# Remodeling a three-helix minibinder on a RecJ-domain phosphoesterase

The target is the phosphoesterase RecJ domain protein from Syntrophaceticus schinkii, possibly one domain of it: MTGLIVDTKRFTFSTSDRTFRIAAQLMEAGADQALLRELFTDKLEVMLYRARILQNVELAFGRFAVAGYDEPMDGARVAASRAADTLLEIAGVAASFAFYPLDGGVGVSARSAGSVNVHRIMEKMGGGGHFSVAAAQLKGVTMREAHSQLLEILKEEQEEE
The starting binder is a minibinder of 83 residues: SEAEGLLKQLKEMVKILIGDPDVSSSEIASSLSDFIEILIDVKEKADEEEKEGIEKIFEFADEMYEAAREGDLDKIEKILEEN

Structure prediction before any mutation:
């Protein structure tokens, strides 16, 4: 039974396979290889790390998905970025935040389902981006500290609505 | 310019993604958000003269991200044609 379920899940298409094909096409069109390689790195490690982030999800104030994973890994930022996108698929989630470790700090990727300005939230954490997609990198803090800072900001955002 | 190169790369990426029948709208959204994450780093290091161009790319990519999240591929095509 378990082996059959795994085989069925393996036929579910993985984003990594399509991302690799697309990166190859962009390279043929003359795109900068270094930029594209960073954008479309989709290794098994990244997929598994992303799964760890998703397993740690908590809902804050009934509408914000907050997740993270504190093991260092070269693809942790890409895994967090993709996890934040996936977290928006949870019913009732208006915005998502995925934490990942950095050398000397913590990073966070933020996404909006359309009603929350995540750029404004990430600016309060020293980051940037745009309305629907934003990020921040915090130096000199633990993931627990960054998480607490985010929760305080989210509490204020909820109360002002 | 760097902004012009990034815009060209973004347009090519999106054209390839929407033309592939095996690529879902949520996969398009994920690729756009990955691109926007890179733009954040680029803007931080950019000259003030380049920042306005990069910000316009942000707006363009973010608009397509919203459309991809909604599953509206026709809107993505329209946005590409208008920019």
């Amino acid at each position: 039974m378990t082996g059959l379920i795994v085989d069925t899940k393996r036929f579910t298409f993985s984003t990594s396979d399509r991302t690799f094909r697309i990166a190859a096409q962009l390279m043929e069109a003359g795109a900068d290889q270094a930029l594209l390689r960073e954008l479309f790195t989709d290794k098994l490690e990244v997929m598994l790390y992303r799964a760890r982030i998703l397993q740690n999800v908590e809902l804050a104030f009934g509408r914000f998905a907050v997740a993270g994973y504190d093991e260092p890994m070269d693809g942790a930022r890409v895994a967090a970025s993709r996890a934040a996108d996936t977290l928006l698929e949870i019913a009732g989630v208006a915005a998502s935040f995925a934490f990942y470790p950095l050398d000397g700090g913590v990073g966070v990727s933020a996404r909006s389902a359309g009603s929350v300005n995540v750029h404004r939230i990430m600016e309060k954490m020293g980051g940037g981006g745009h309305f629907s997609v934003a990020a921040a990198q915090l130096k000199g803090v633990t993931m627990r500290e960054a998480h607490s800072q985010l929760l305080e900001i989210l509490k204020e955002e909820q109360e002002e609505e | 310019s760097e902004a012009e190169g990034l815009l060209k790369q973004l347009k090519e990426m999106v054209k390839i993604l929407i033309g592939d029948p095996d690529v879902s709208s949520s996969e398009i959204a994920s690729s756009l958000s990955d691109f926007i994450e890179i733009l954040i780093d680029v803007k931080e290091k950019a000259d003030e003269e380049e920042k306005e161009g990069i910000e316009k790319i942000f707006e363009f990519a973010d608009e397509m991200y919203e459309a991809a999240r909604e599953g509206d591929l026709d809107k993505i095509e329209k946005i590409l044609e208008e920019n």

Every structure and every outcome described here was computed; none was measured at the bench.

## The site and the binder's helices

The target's surface offered three kinds of ground. One was rich in charge and polarity, with Arg77, Ser81, Arg82, Asp85 and Arg111. Another was largely nonpolar, including Leu35 and Leu39. The third was a loop and strand running from Gly128 to Ala135, with His130 in the loop.

The binder's helix 2 lay across the charged ground, while helix 3 covered the loop. Each mutant below was built on the best design so far, called the reference, and compared with it.

## Helix 2: positions 37 and 38

The first mutant carried Glu37→Arg. In the starting design, Glu37 sat mid-helix, forming salt bridges with the target's Arg77 and Arg111 and a hydrogen bond to Ser109. It also lay against Ala135, and its backbone hydrogen-bonded to Arg77. With Glu37→Arg applied, binding to the target was presumably reduced, and by a large margin, so the start remained the reference. The model gave no reliable placement for the mutant, so no new contacts can be read. A likely reason is charge: arginine brings a positive group to a place lined with the target's own arginines.

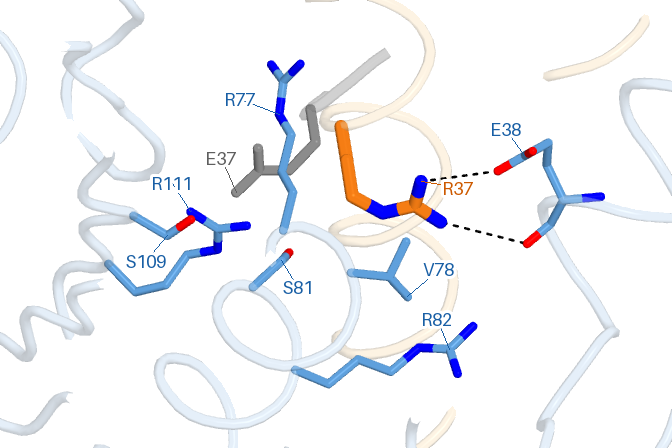
Glu37→Arg, with the old side chain in gray, the new one in orange and the target's residues, including Arg77, Ser109 and Arg111, in blue. Each close-up shows one of several predicted models, with close polar atoms joined by dashes; the text follows the consensus of the predictions, so the two can differ.

The next substitution was Ile38→Tyr, one residue along. Ile38 had touched only the target's Leu35. Variant Ile38→Tyr gave a predicted affinity gain, a plain one, and became the reference. Tyr38 kept Leu35, added contacts with Asp32 and Ala34, and hydrogen-bonded to Asp32. The binder also shifted, bringing Lys8 and Gln9 of helix 1 to Ala29. The larger aromatic side chain probably helped by covering more of this surface.

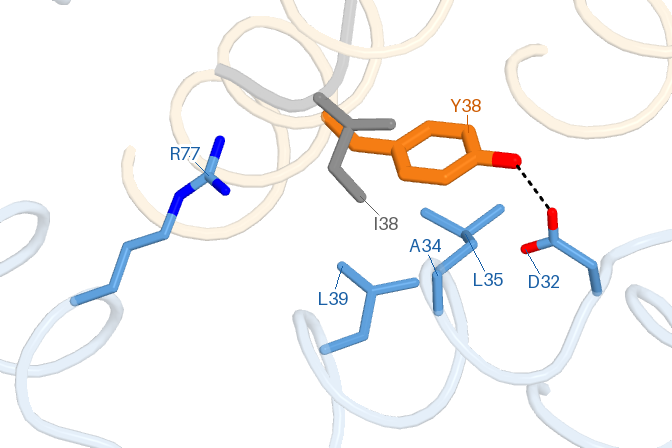
Ile38→Tyr beside the target's Asp32, Ala34 and Leu35.

A triple mutant followed: Gln9→Lys/Glu37→Asp/Phe58→Met. Gln9 had touched Leu26, Ala29 and Ala31 and hydrogen-bonded to the backbone of Ala29. Glu37 held its arginine contacts, and Phe58 in helix 3 rested on Gly129 and His130. Placed in the reference, the trio was predicted to shift binding unfavorably, by a plain margin, and was dropped. Lys9 formed a salt bridge with Asp32, while Met58 kept Gly129 but lost His130. Asp37 kept Arg111 and gained a hydrogen bond to Ser81, but lost the salt bridge with Arg77 and the bond to Ser109. The shorter acid may have reached less well, though this trio cannot isolate the cause.

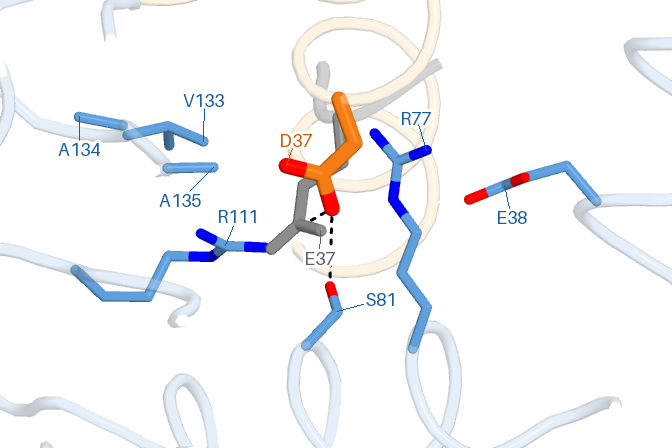
Glu37→Asp from the triple mutant, near the target's Arg77, Ser81 and Arg111.

Glu37→Leu was then tested alone, replacing the same acid and its polar contacts with a nonpolar side chain. In the Glu37→Leu variant, the binder's predicted hold on the target was much weaker, and Glu37 stayed. Again no dependable pose emerged. Leucine cannot form salt bridges, which plausibly left the two arginines without a partner.

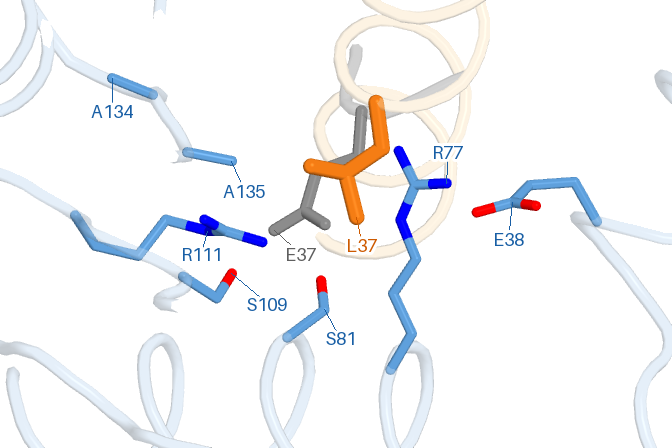
Glu37→Leu facing the target's Arg77, Ser109 and Arg111.

## From the helix 1–2 loop into helix 2

Glu27→Gln came next, near the start of helix 2, where Glu27 had formed a salt bridge with the target's Arg18. If the binder were edited by Glu27→Gln, it would be expected to bind about as strongly as before; the reference did not change. Gln27 made no lasting contact with the target. The lost salt bridge therefore seems to have contributed little.

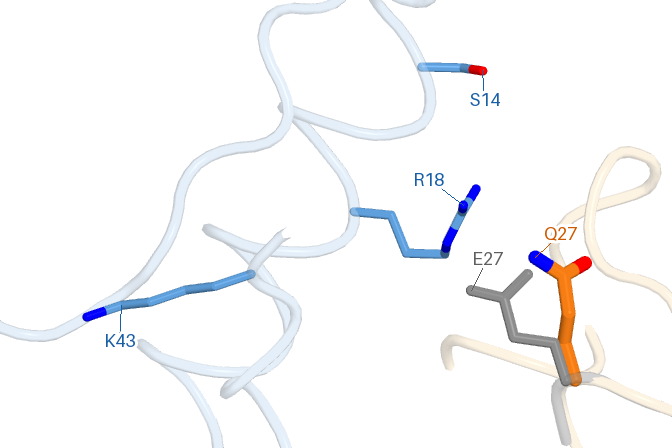
Glu27→Gln near the target's Arg18.

The same substitution was then combined with two others as Glu27→Gln/Ser33→Gly/Tyr65→Trp. Ser33, in helix 2, had hydrogen-bonded to Asp85 and touched Arg111 and Val133. Tyr65, in helix 3, had also hydrogen-bonded to Asp85 while lying against Ser132 and Val133. With the three applied, binding was presumably maintained, and the reference stood. Gly33 made only marginal contact, whereas Trp65 kept Ser132 and Val133 and reached Leu88 and Arg111. Glu37 lost its links to Arg77 but not those to Arg111. Gains and losses may have offset each other, but the contacts cannot settle it.

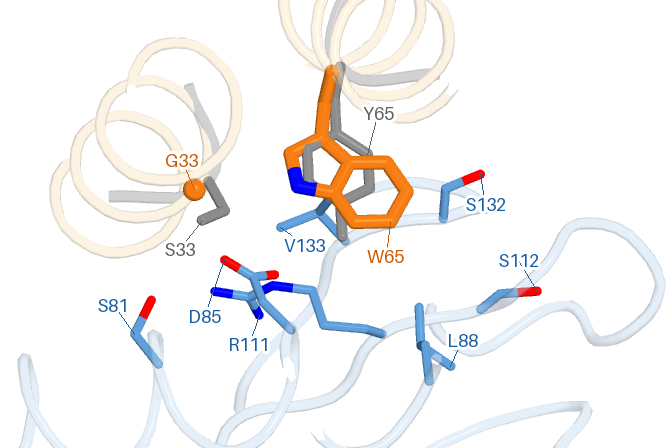
Ser33→Gly and Tyr65→Trp around the target's Asp85, Leu88, Arg111 and Val133.

Asp22→Ser/Glu27→Asp/Tyr38→Phe was the next mutant. Asp22, in the loop before helix 2, had only grazed Arg10; Glu27 paired with Arg18; Tyr38 bonded to Asp32 and touched Ala34 and Leu35. Variant Asp22→Ser/Glu27→Asp/Tyr38→Phe brought a plain predicted affinity gain, and all three substitutions were carried forward. The backbone of Ser22 hydrogen-bonded to Arg18, and Asp27 kept the salt bridge there. Phe38 gave up the hydrogen bond and touched only Ala34. Elsewhere, Asp20 gained a salt bridge with Arg21. The tyrosine's hydroxyl was evidently not essential in this setting, but the gain cannot be assigned to any one change.

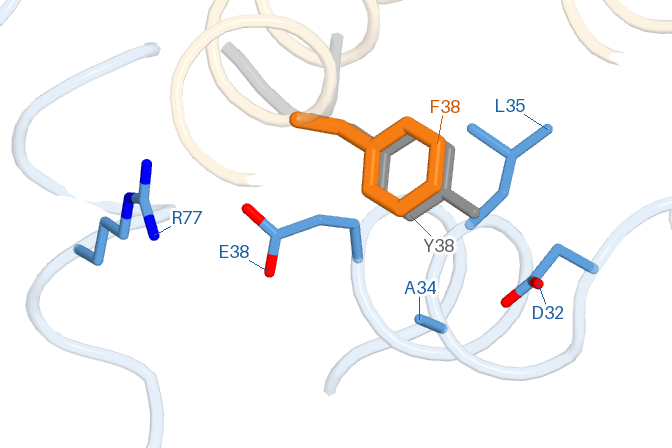
Tyr38→Phe beside the target's Asp32, Ala34 and Leu35.

## Helix 2 between positions 31 and 37

Glu37→Asp was now tested by itself. Glu37 still bridged Arg77 and Arg111, bonded to Ser109 and lay against Ala135. Placed in the reference, Glu37→Asp was predicted to shift binding unfavorably, and by a large margin, so glutamate was kept. No trustworthy pose was available to show what aspartate did. Both side chains are acidic, so the difference probably lies in length: the shorter one may not serve both arginines and Ser109.

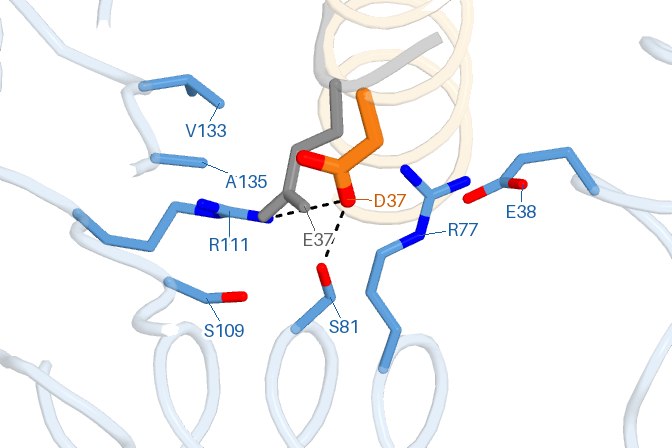
Glu37→Asp near the target's Arg77, Ser109, Arg111 and Ala135.

Ser31→Ala changed a residue early in helix 2 that had only skimmed the target's Leu39. In the Ser31→Ala variant, the predicted hold on the target was plainly weaker, and Ser31 was retained. Ala31 came marginally near Phe11 as well as Leu39. These contacts do not explain the loss.

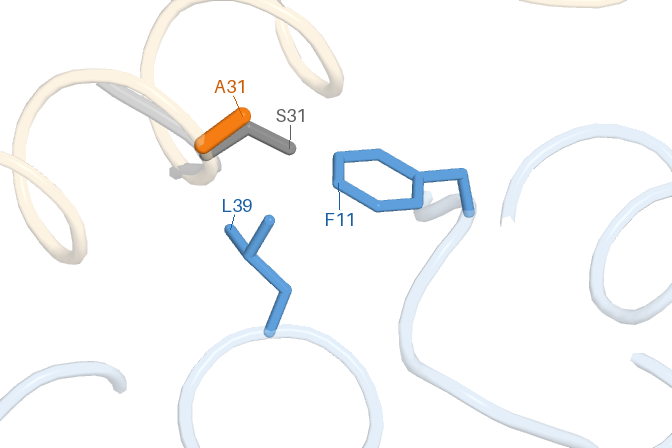
Ser31→Ala near the target's Phe11 and Leu39.

Asp34→Leu exchanged an acid for a nonpolar side chain one turn before Phe38. Asp34 had formed a hydrogen bond to Ser81 and a salt bridge with Arg82. Edited by Asp34→Leu, the binder was predicted to bind more strongly, by a plain margin, and the mutant became the reference. Leu34 lay against Leu39, Val78 and Ser81. A nonpolar side chain probably suits the leucine and valine better than an acid does, even at the cost of the polar links.

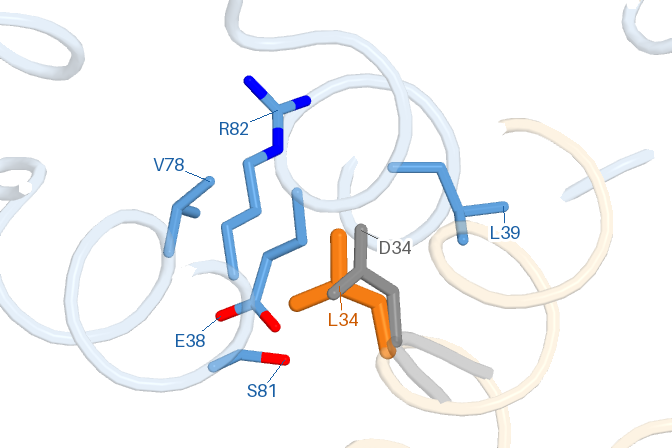
Asp34→Leu among the target's Leu39, Val78, Ser81 and Arg82.

## Helix 1 and its neighbors

Gln9→Ile/Glu12→Phe/Met13→Trp enlarged the nonpolar surface of helix 1. Before the change, Gln9 touched Ala31, Glu12 touched Ala29, and Met13 touched Leu26 and Leu39. With all three applied, binding was presumably much reduced, and none was kept. The binder moved: Ile9 met Phe20 and Ala24, Phe12 met Met27 and Leu36, and Trp13 met Phe20 and Phe40. Phe35 and Phe38 both lost Leu35. The new contacts do not account for so large a loss.

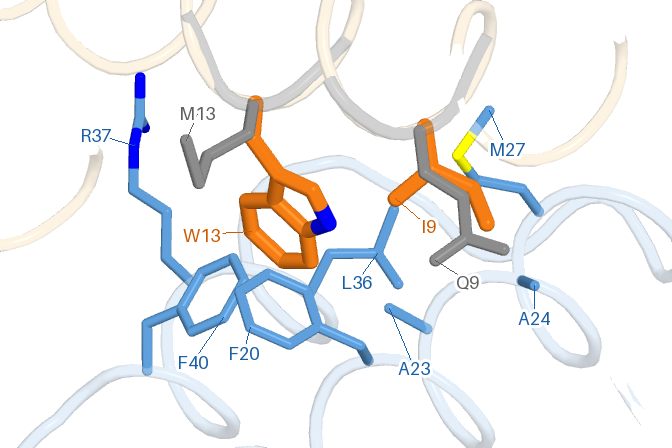
Gln9→Ile and Met13→Trp, with the old binder laid onto the new pose, near the target's Phe20, Ala24 and Phe40.

Leu17→Val/Glu37→Lys/Glu59→Asp touched all three helices. Leu17, late in helix 1, had lain against Ile22; Glu37 held the arginines; Glu59, in helix 3, lay against His130. Variant Leu17→Val/Glu37→Lys/Glu59→Asp gave a large predicted affinity loss and was set aside. There was no reliable pose to examine. Lysine would bring positive charge toward Arg77 and Arg111, a plausible contributor that this trio cannot isolate.

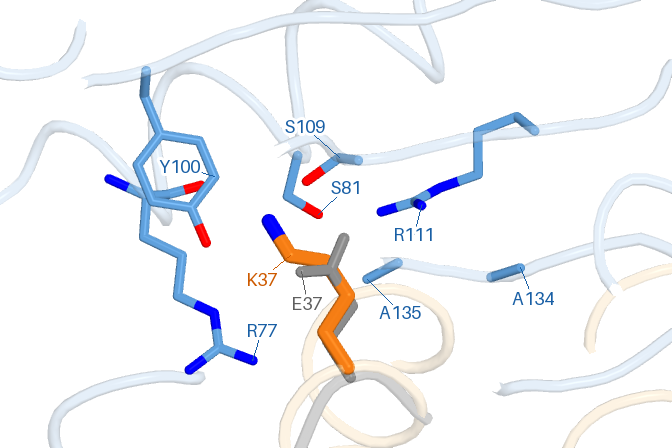
Glu37→Lys, with the variant laid onto the earlier design's pose, near the target's Arg77, Ser109 and Arg111.

Leu17→Ile/Asp27→Lys/Glu37→Ser followed. Leu17 still touched Ile22, Asp27 paired with Arg18, and Glu37 kept its full set of partners. Placed in the reference, the trio was predicted to shift binding strongly in the unfavorable direction, and it was rejected. Ile17 had no steady contact. Lys27 hydrogen-bonded to the backbone of Phe40 but sat near the like-charged Arg82. Ser37 only brushed Arg77, Arg111 and Val133. Losing the acid at position 37 probably mattered, though the other changes may have too.

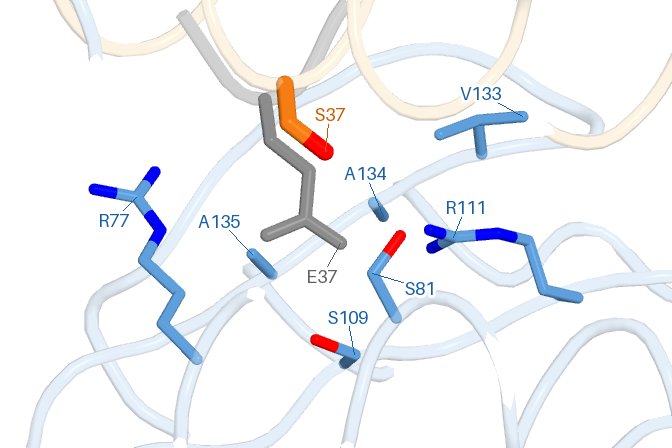
Glu37→Ser near the target's Arg77, Arg111 and Val133.

## Helices 2 and 3 together

Asp27→Gln/Ser31→Asp/Phe58→Met changed two residues of helix 2 and one of helix 3. Asp27 had paired with Arg18, Ser31 had skimmed Leu39, and Phe58 had covered Gly129 and His130. In this variant, the binder's predicted hold on the target was plainly stronger, and all three changes were carried forward. Asp31 formed salt bridges with Arg37 and Arg82, Gln27 came only marginally near the same arginines, and Met58 kept Gly129 alone. The binder shifted, and Gln9 hydrogen-bonded to the backbone of Phe20. An acid between two arginines is a sensible source of the gain, but it was not tested alone.

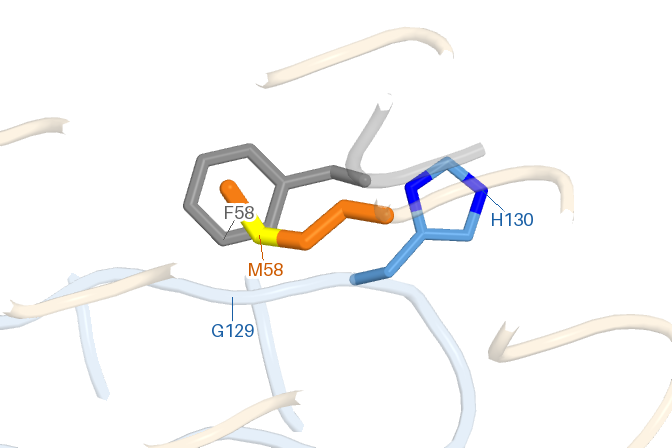
Phe58→Met beside the target's Gly129 and His130.

Asp31→Ala/Phe35→His/Asp62→Gln came next. Asp31 held Arg37 and Arg82, and Phe35 lay on Phe20. Asp62, in helix 3, hydrogen-bonded to Ser132 and to the backbone of Ser132 and Val133. Edited this way, the binder was predicted to bind less strongly, by a plain margin, and the reference stayed. Ala31 touched Phe40, His35 remained on Phe20, and Gln62 bonded to the backbone of Phe131 and Ser132 instead. Losing the charge at position 31 may have contributed, but the trio leaves shares unassigned.

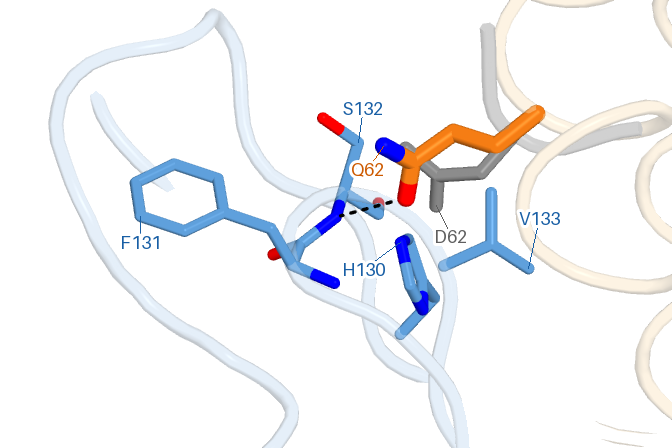
Asp62→Gln near the target's His130, Phe131, Ser132 and Val133.

Ile16→Val/Leu34→Asp/Tyr65→His spanned all three helices. Ile16 had touched Gln33 and Leu36; Leu34 now lay against Ser16, Phe20 and Val78; Tyr65 bonded to Asp85. With these applied, binding was presumably much reduced, and none was adopted. Asp34 regained its links to Ser81 and Arg82 but sat near the target's like-charged Glu38. Val16 moved to Arg21, Ile22 and Gln25, and His65 bonded to Ser132 rather than Asp85. The acid probably suited the nonpolar neighbors poorly, though its share of the loss is unknown.

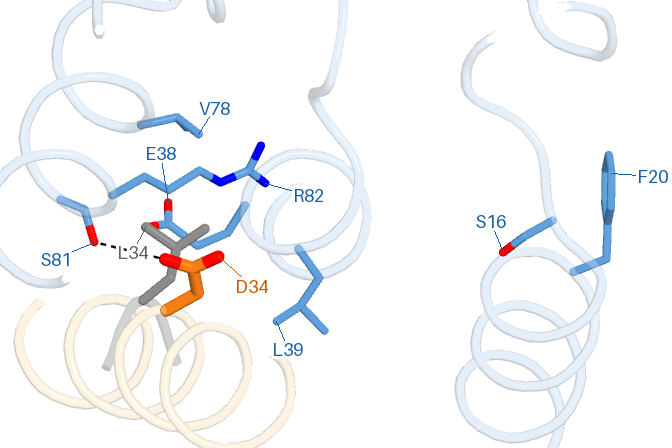
Leu34→Asp among the target's Phe20, Glu38, Val78, Ser81 and Arg82.

## Positions 12 and 33

Glu12→Lys reversed a charge in helix 1, where Glu12 lay against Met27. Variant Glu12→Lys gave predicted affinity parity, so the reference was left as it was. Lys12 kept the contact with Met27, while Gln9 lost its contact with Phe20. Charge at this position apparently matters little.

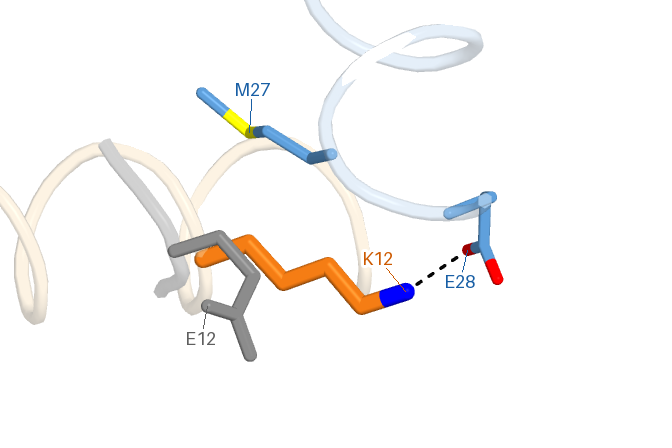
Glu12→Lys beside the target's Met27.

Ser33→Gly was also tested alone. Ser33 had hydrogen-bonded to Asp85 and Arg111 and touched Val133. Placed in the reference, Ser33→Gly was predicted to leave binding about where it was, and serine stayed. Gly33 made only marginal contact. After a shift in pose, Ser30 bonded to Asp85 and Tyr65 touched Arg111, which may have compensated.

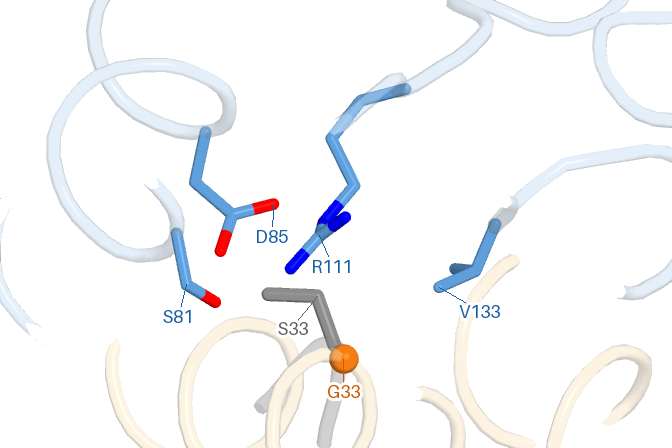
Ser33→Gly near the target's Asp85, Arg111 and Val133.

The best design overall was therefore the one carrying Asp22→Ser, Glu27→Gln, Ser31→Asp, Asp34→Leu, Ile38→Phe and Phe58→Met relative to the start. It was predicted to bind far better than the starting binder.

Final design: SEAEGLLKQLKEMVKILIGDPSVSSSQIASDLSLFIEFLIDVKEKADEEEKEGIEKIMEFADEMYEAAREGDLDKIEKILEEN

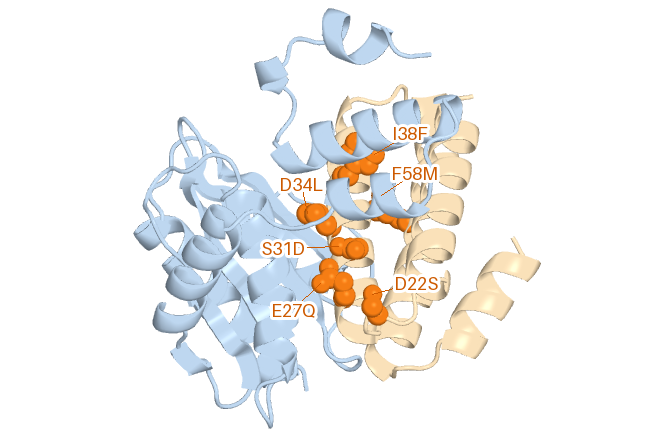
The whole final complex, with the target in pale blue, the binder in pale orange and the side chains that differ from the start as orange spheres.

## What this target wants from a binder

The predictions most consistently favored glutamate at position 37, facing Arg77, Arg111 and Ser109. Arginine, leucine and aspartate each fared far worse there alone, and lysine and serine appeared only in combinations that did too. The advice is to keep both the negative charge and the length.

Positions 34 and 38 favored nonpolar surface. Leucine beat aspartate at 34 when tested alone, and the later return to aspartate came in a much weaker trio. At 38, tyrosine beat isoleucine alone; phenylalanine then arrived within a favorable trio, so an aromatic side chain is supported more firmly than the choice between those two.

At position 31, an acid facing Arg37 and Arg82 looks promising, though its evidence comes from combinations. Alanine is best avoided there: it did worse than serine alone, and worse than aspartate as part of a trio.

Positions 12, 27 and 33 tolerated certain single changes, so a visible contact is not always an important one. In helix 3, the polar contacts of Asp62 and Tyr65 with the target's Ser132 region are reasonable to preserve, but neither residue was tested alone. Adding nonpolar bulk to helix 1 at positions 9, 12 and 13 together is disfavored, without showing which change was at fault.